The target, a plasmid stabilization system protein from Planctomycetota, poses a mixed chemical problem. Its site combines hydrophobic side chains from two helices and a strand with lysine, arginine and glutamate, so a binder must cover greasy surface without stranding the charges beside it.

Target sequence: MTYRVVVTGPAKHDIRSNLRWWAENRSAEEANRWFLGIEHEIASLQTMPLRHSLAEEAGLMVVEIRQMPFGLGRRPSHRVLYAVKDDEVIVYRVRAIRQSALSLEELQG

The starting design, a 76-residue minibinder: MKLKKLLKRAGKKPESAEDYLELLAELWENADNQTFFDFFKEFRKYKKKNPNKSLVDFMKENPDILRKLIERAARR

Predicted starting complex, target first:
């Protein structure tokens, strides 16, 4: 079964902010690899999106919030927060792993 | 407005890798999700054939792809 992946405005903004951080603080090549990698992993949620674990935020909404870890190396640096509803995957936010759990208001934008 | 801002940035032609990445991120925010996922599908095909080339190289070698993305965003 193939799901429609919908990336929200707040999530797109998170990605842009992280991309800027990588370009400014690391390198353009690492920024490029990070952007391509996270886009690829988000697109992969079209299939079997329930494979990833619930996030700490899972108690904040009626739908279960899941997290997908991502990083350039072996250790993830970020997690993608999303939910599966009907035939859609809704990506809410992209957070660095070291950042604290989101409030309901922060999760929704 | 998103459309007006995109057209202005496209007219300035990016000169560095950072400029391309910022423009692409802005297009990501304004384009529909399927269009953007299709763009990256094409890039991954290109990358498989050209493992040492970057996204910036892809966009420079395929100048129409940026215009097509901007035109599609403009229709929204």
């Amino acid at each position: 079964m193939t799901y429609r992946v919908v990336v929200t405005g707040p999530a797109k903004h998170d990605i842009r902010s992280n991309l800027r951080w990588w370009a400014e603080n690391r390198s353009a090549e690492e920024a490029n690899r990070w952007f391509l990698g996270i886009e690829h992993e988000i697109a992969s949620l079209q299939t079997m999106p329930l494979r990833h674990s619930l996030a700490e935020e899972a108690g904040l909404m009626v739908v279960e919030i899941r997290q997908m870890p991502f990083g350039l190396g072996r250790r993830p640096s970020h997690r993608v927060l999303y939910a599966v509803k009907d035939d859609e995957v809704i990506v809410y936010r992209v957070r660095a792993i070291r950042q604290s759990a989101l409030s309901l208001e922060e999760l929704q934008g | 407005m998103k459309l007006k801002k995109l057209l202005k940035r496209a007219g300035k032609k990016p000169e560095s890798a950072e400029d391309y990445l910022e423009l692409l991120a802005e297009l990501w925010e304004n384009a529909d999700n399927q269009t953007f996922f299709d763009f990256f599908k094409e890039f991954r095909k290109y990358k498989k054939k050209n493992p040492n080339k970057s996204l910036v190289d892809f966009m420079k070698e395929n100048p129409d792809i940026l215009r097509k993305l901007i035109e599609r965003a403009a229709r929204r």

All structures and outcomes here are computed predictions, and none comes from an experiment. Each variant is made from the template, the best design so far, and compared with it. Changes are always in the binder, and target residues are marked as such.

## Variant 1

L21M/F37Y/F40Y is predicted to weaken binding, and the complex has no reliable pose. In the template, L21 on helix 2 rests against target L19, A31 and N32. On helix 3, F37 covers target V5, E39, I42 and A43, while F40 covers target F35, L36 and E39. Adding hydroxyls to two rings on largely nonpolar surface may be costly, though the methionine could also contribute.

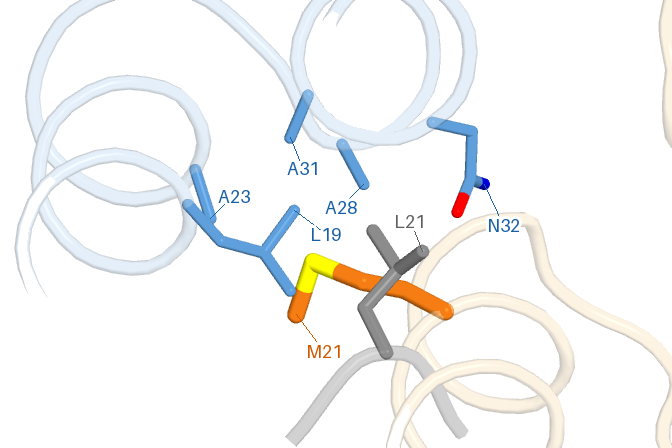
L21M near target L19, A31 and N32, with the old side chain gray, the new one orange and target residues blue. In every panel, a dashed line is a polar contact in that particular model; the text counts only contacts that most of the models share.

## Variant 2

L21F/E29K/L55F leaves predicted binding about the same. The new ring at 21 lies against target N32, F35 and L36, while position 55 on helix 4 loses its contact with target L36. E29K replaces a salt bridge to target R16 with a like-charge pairing, although binder R9 is no longer near that arginine. Gains and losses may cancel, and the template stays.

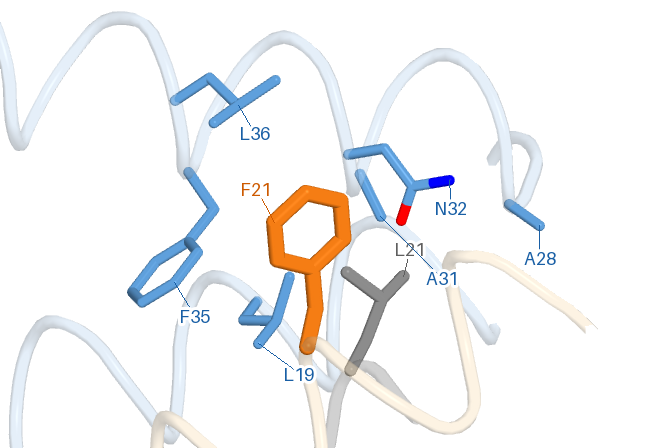
L21F beside target N32, F35 and L36.

## Variant 3

N33D/L55I is predicted to improve binding greatly and becomes the template. Like the asparagine, D33 on helix 3 sits against target V6 and V7 and hydrogen-bonds to the V7 backbone, but its charge adds a salt bridge to target K12. I55 has no persistent contact. Elsewhere, Q34 gains a hydrogen bond to target Q46, A25 reaches target F35, and L21 trades target L19 and A31 for L36. The salt bridge is a plausible cause, though neither change is tested alone.

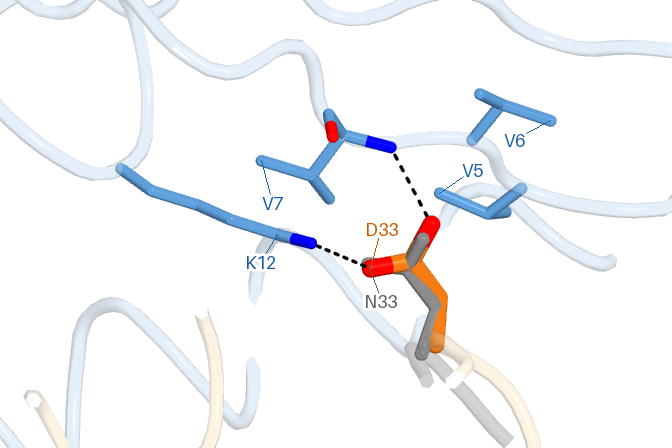
N33D with target V6, V7 and K12.

## Variant 4

E26Q/E29T/F37Y is a much poorer predicted binder, with no dependable placement on the target. Both helix 2 glutamates form salt bridges to target R16 in the template, and their neutral replacements cannot. Tyrosine also brings a polar group to the hydrophobic spot that F37 fills. Either could explain the loss.

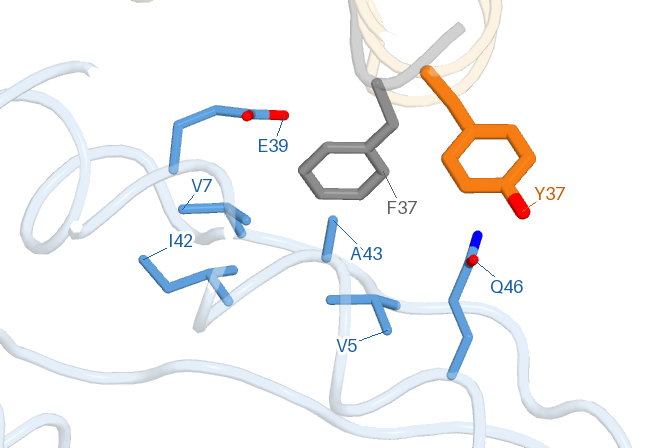
F37Y laid onto the template's pose, near target V5, I42 and A43.

## Variant 5

T35D/R75E is predicted to strengthen binding, and both changes are carried forward. Neither position, on helices 3 and 5, holds a contact with the target before or after. Binder R9 is no longer close to target R16, but E22 loses its salt bridge there and E29 stops touching target K12. The contacts do not explain the gain, though a more negative binder may suit the site's basic residues.

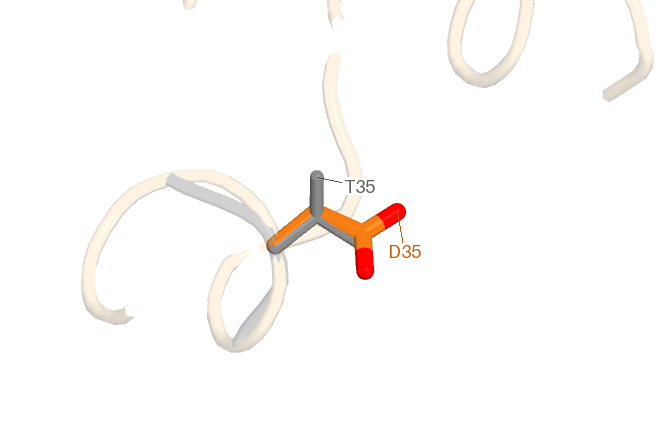
T35D, with no target residue close enough to draw.

## Variant 6

With E22Q/F43Y/R44M, predicted binding weakens sharply and no trustworthy pose emerges. In the template, E22 only grazes target L19, F43 leans on target L36, and R44 lies against target H40 while forming a salt bridge to target E39. Methionine cannot pair with that charge, which may matter, as may the hydroxyl added beside a leucine.

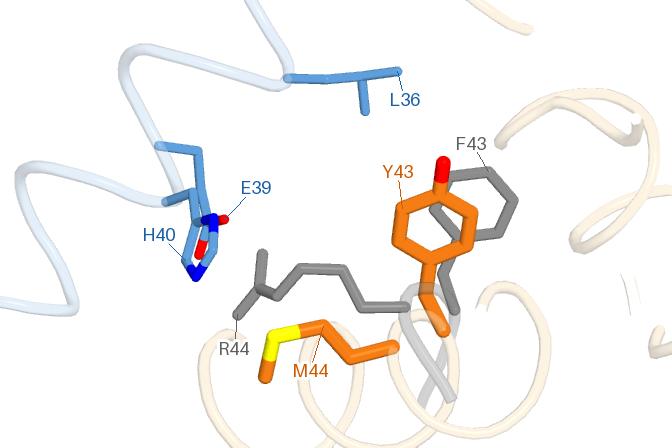
R44M and F43Y laid onto the template's pose, near target L36, E39 and H40.

## Variant 7

E29L/F37H/R44L is predicted to impair binding severely, leaving the pose uncertain. The leucines remove salt bridges at separate ends of the site, to target R16 and E39. Between them, histidine offers a smaller, more polar ring to target V5, I42 and A43. The three effects cannot be separated.

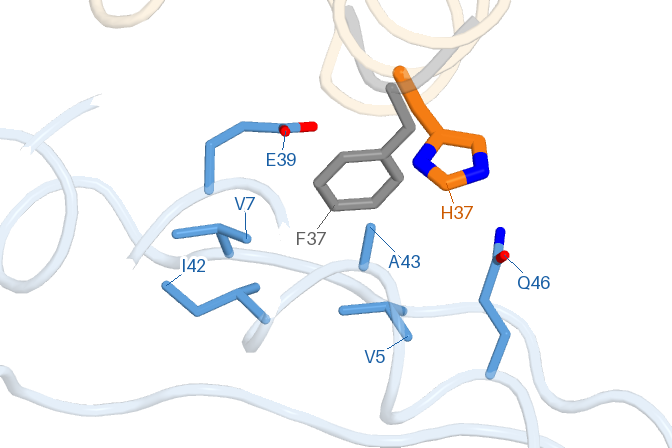
F37H laid onto the template's pose, near target V5, I42 and A43.

## Variant 8

E18H/W28Y makes a far poorer predicted binder, which the modelling cannot place with confidence. E18 touches only target A28, whereas W28 on helix 2 nestles among target V7, K12, I15 and F35 and hydrogen-bonds with K12 through the backbone. Tyrosine probably cannot fill the space of the broader indole, though the histidine may share responsibility.

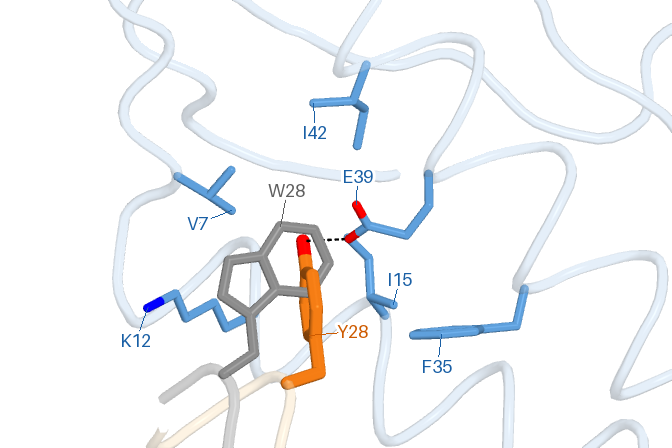
W28Y among target V7, K12, I15 and F35.

## Variant 9

L21N/E29D/F37I is predicted to weaken binding greatly. Polar N21 gives up the leucine's contacts with target N32, F35 and L36, and I37 keeps target V5 and A43 but no longer reaches I42. D29 retains a salt bridge to target R16, while E26 loses its own. W28 and Q34 gain contacts, apparently too little to offset the thinner hydrophobic packing.

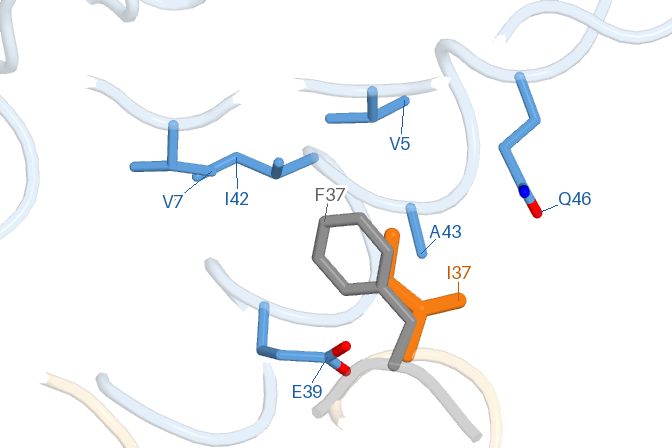
F37I with target V5, I42 and A43.

## Variant 10

L21V/F37Y/R44V is predicted to impair binding substantially, and the binder adopts a different pose. Y37 leaves target V5, I42 and A43 for K12, I15, F35 and E39, hydrogen-bonding to the last. V44 meets target F35 and L36 in place of the arginine's salt bridge, and V21 has no lasting contact. A new hydrogen bond need not be progress when the surrounding interface is rearranged.

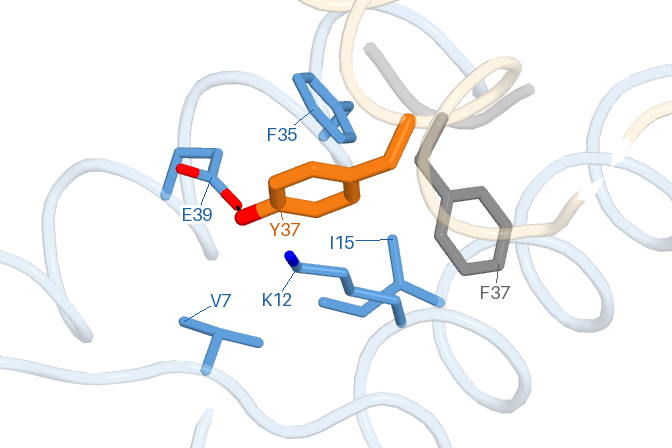
F37Y near target K12, I15, F35 and E39, with the old binder laid onto the new pose.

## Variant 11

E18L/E26D/E29Q is a better predicted binder and takes over as the template. All three changes lie on helix 2. L18 extends the contact with target A28 to A23, a sensible match of leucine to small nonpolar residues. D26 forms salt bridges to both target R16 and R20, where the glutamate paired only with R16. Q29 gives up its salt bridge but lies against target K12 and R16 and hydrogen-bonds to the K12 backbone. E22 also settles onto target L19, while W28 loses target F35. Any of the three could supply the gain.

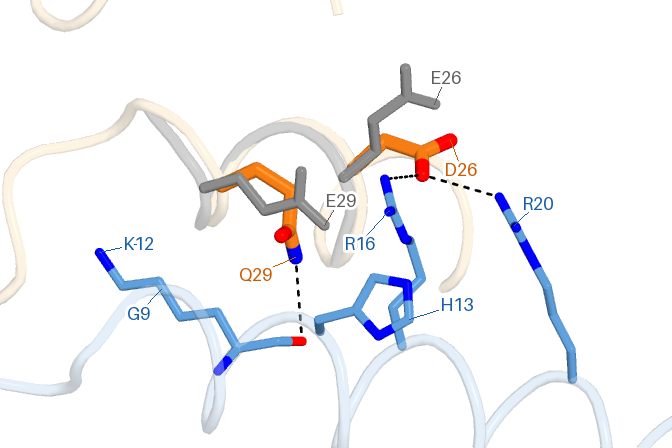
E29Q and E26D with target K12, R16 and R20.

## Variant 12

Predicted binding weakens with F40M/A74L. F40 spans target F35, L36 and E39, but methionine keeps only E39. L21 also slips from target L36 toward L19 and A31, and L18 leaves target A28. Since position 74 on helix 5 stays clear of the target, the missing ring is the likelier cause.

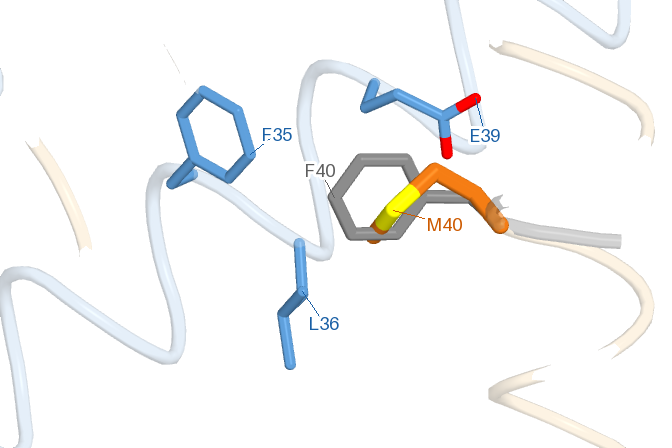
F40M beside target F35, L36 and E39.

## Variant 13

D33A/F37T is predicted to impair binding heavily, and no convincing pose remains. Alanine can make neither the aspartate's side-chain hydrogen bond nor its salt bridge to target K12. Threonine is much smaller than the ring covering target V5, I42 and A43. The binder probably loses two neighboring holds on the target's strand.

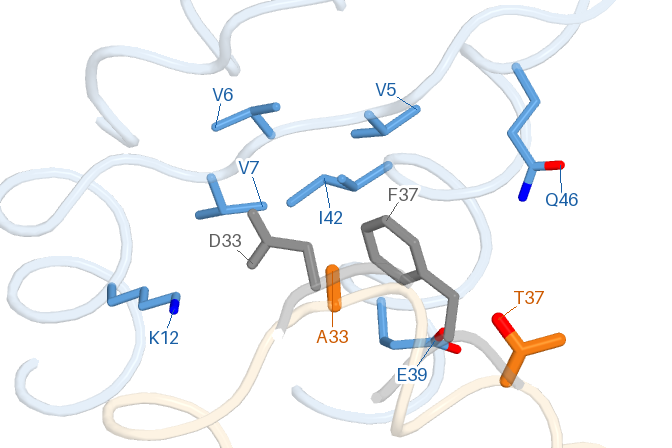
D33A and F37T near target V5, V7, K12 and I42.

## Variant 14

A31V/F36A makes little difference to predicted binding, so the template stays. Loop position 31 just brushes target K12 with either side chain. F36 on helix 3 lies against target F35 and E39, while alanine only skims E39. Q29 loses its backbone hydrogen bond and E22 regains a salt bridge to target R16. Despite its contacts, F36 seems dispensable here.

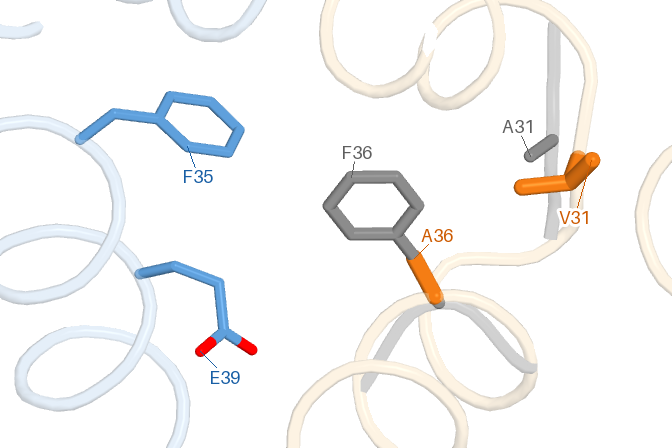
F36A and A31V, shown with target F35 and E39.

## Variant 15

A17Q/F43L binds about as well as the template in the prediction and is not kept. The longer Q17 on helix 2 makes fuller contact with target N32, while L43 scarcely reaches target L36, which the ring touched. Q34 also loses its hydrogen bond to target Q46. These contacts may be minor, or they may offset one another.

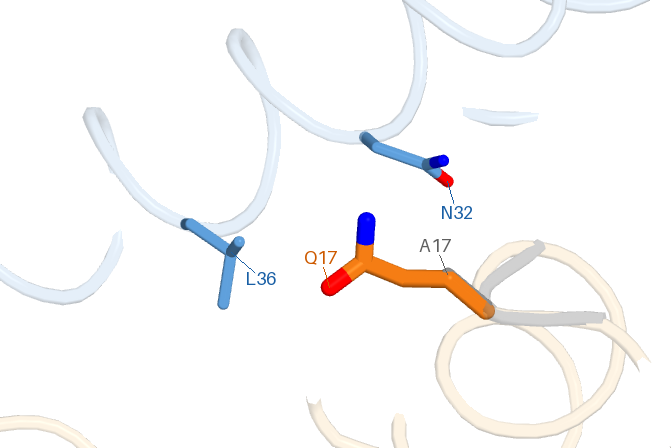
A17Q near target N32 and L36.

## Variant 16

D33L/F37L is a far poorer predicted binder, without a credible pose. Leucine at 33 offers no polar partner to the target's V7 backbone or K12. At 37 it preserves hydrophobic character but lacks the flat ring. Greasy side chains alone appear insufficient for this pair of positions.

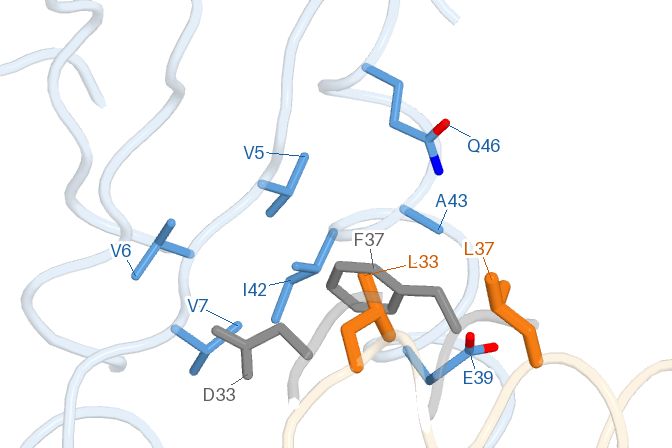
D33L and F37L near target V5, V6, V7 and I42.

## Variant 17

W28A/F37Y/R44K is predicted to weaken binding drastically, and the binder's position is unresolved. Alanine removes the indole from target V7, K12 and I15, and tyrosine adds a hydroxyl at the hydrophobic spot of F37. Lysine keeps the positive charge that pairs with target E39. The lost aromatic packing is a likely cause, but no change is isolated.

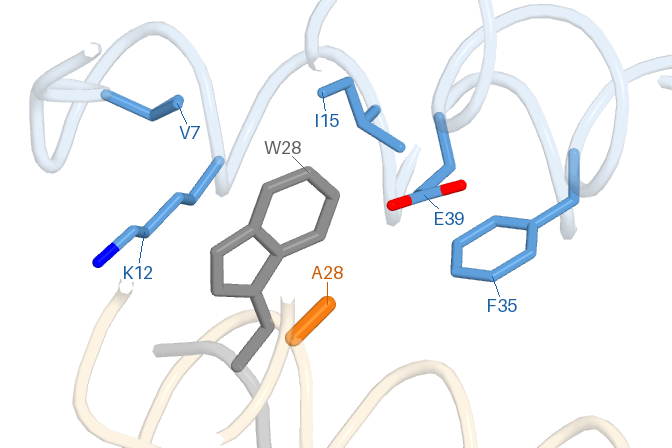
W28A laid onto the template's pose, near target V7, K12 and I15.

## What the target wants

The best design is variant 11, which carries E18L/E26D/E29Q/N33D/T35D/L55I/R75E. It is a far better predicted binder than the start, with a confidently modelled interface.

Its sequence: MKLKKLLKRAGKKPESALDYLELLADLWQNADDQDFFDFFKEFRKYKKKNPNKSIVDFMKENPDILRKLIERAAER

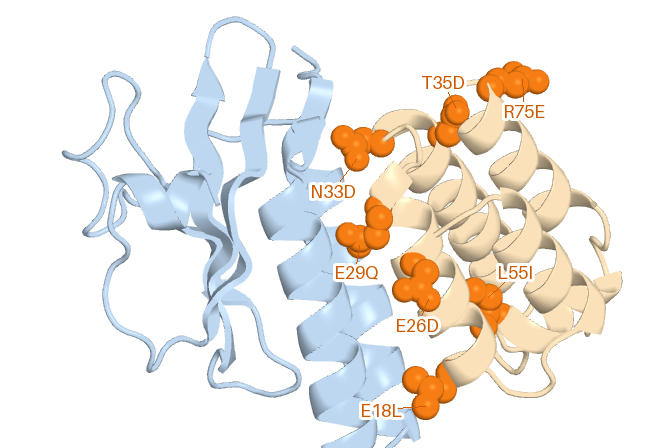
The final complex, with the target pale blue, the binder pale orange and side chains that differ from the start as orange spheres.

The predictions favor a hydrophobic center: tryptophan at 28 against target V7, K12 and I15, phenylalanine at 37 against target V5, I42 and A43, and phenylalanine at 40 against target F35 and L36. Position 21 suits a sizable nonpolar side chain, and leucine fits at 18.

Around that center, they favor matched polar groups: aspartate at 33 for the target's V7 backbone and K12, aspartate at 26 for target R16 and R20, glutamine at 29 for the target's K12 backbone, and arginine at 44 for target E39. Positions 17, 31, 36, 43 and 55 appear more forgiving.

The predictions argue against shrinking the central aromatics or making them more polar, and against removing the charge at 33 or replacing R44. Every variant that alters F37 fares worse, but each carries other changes too, so these preferences remain inferences from combinations.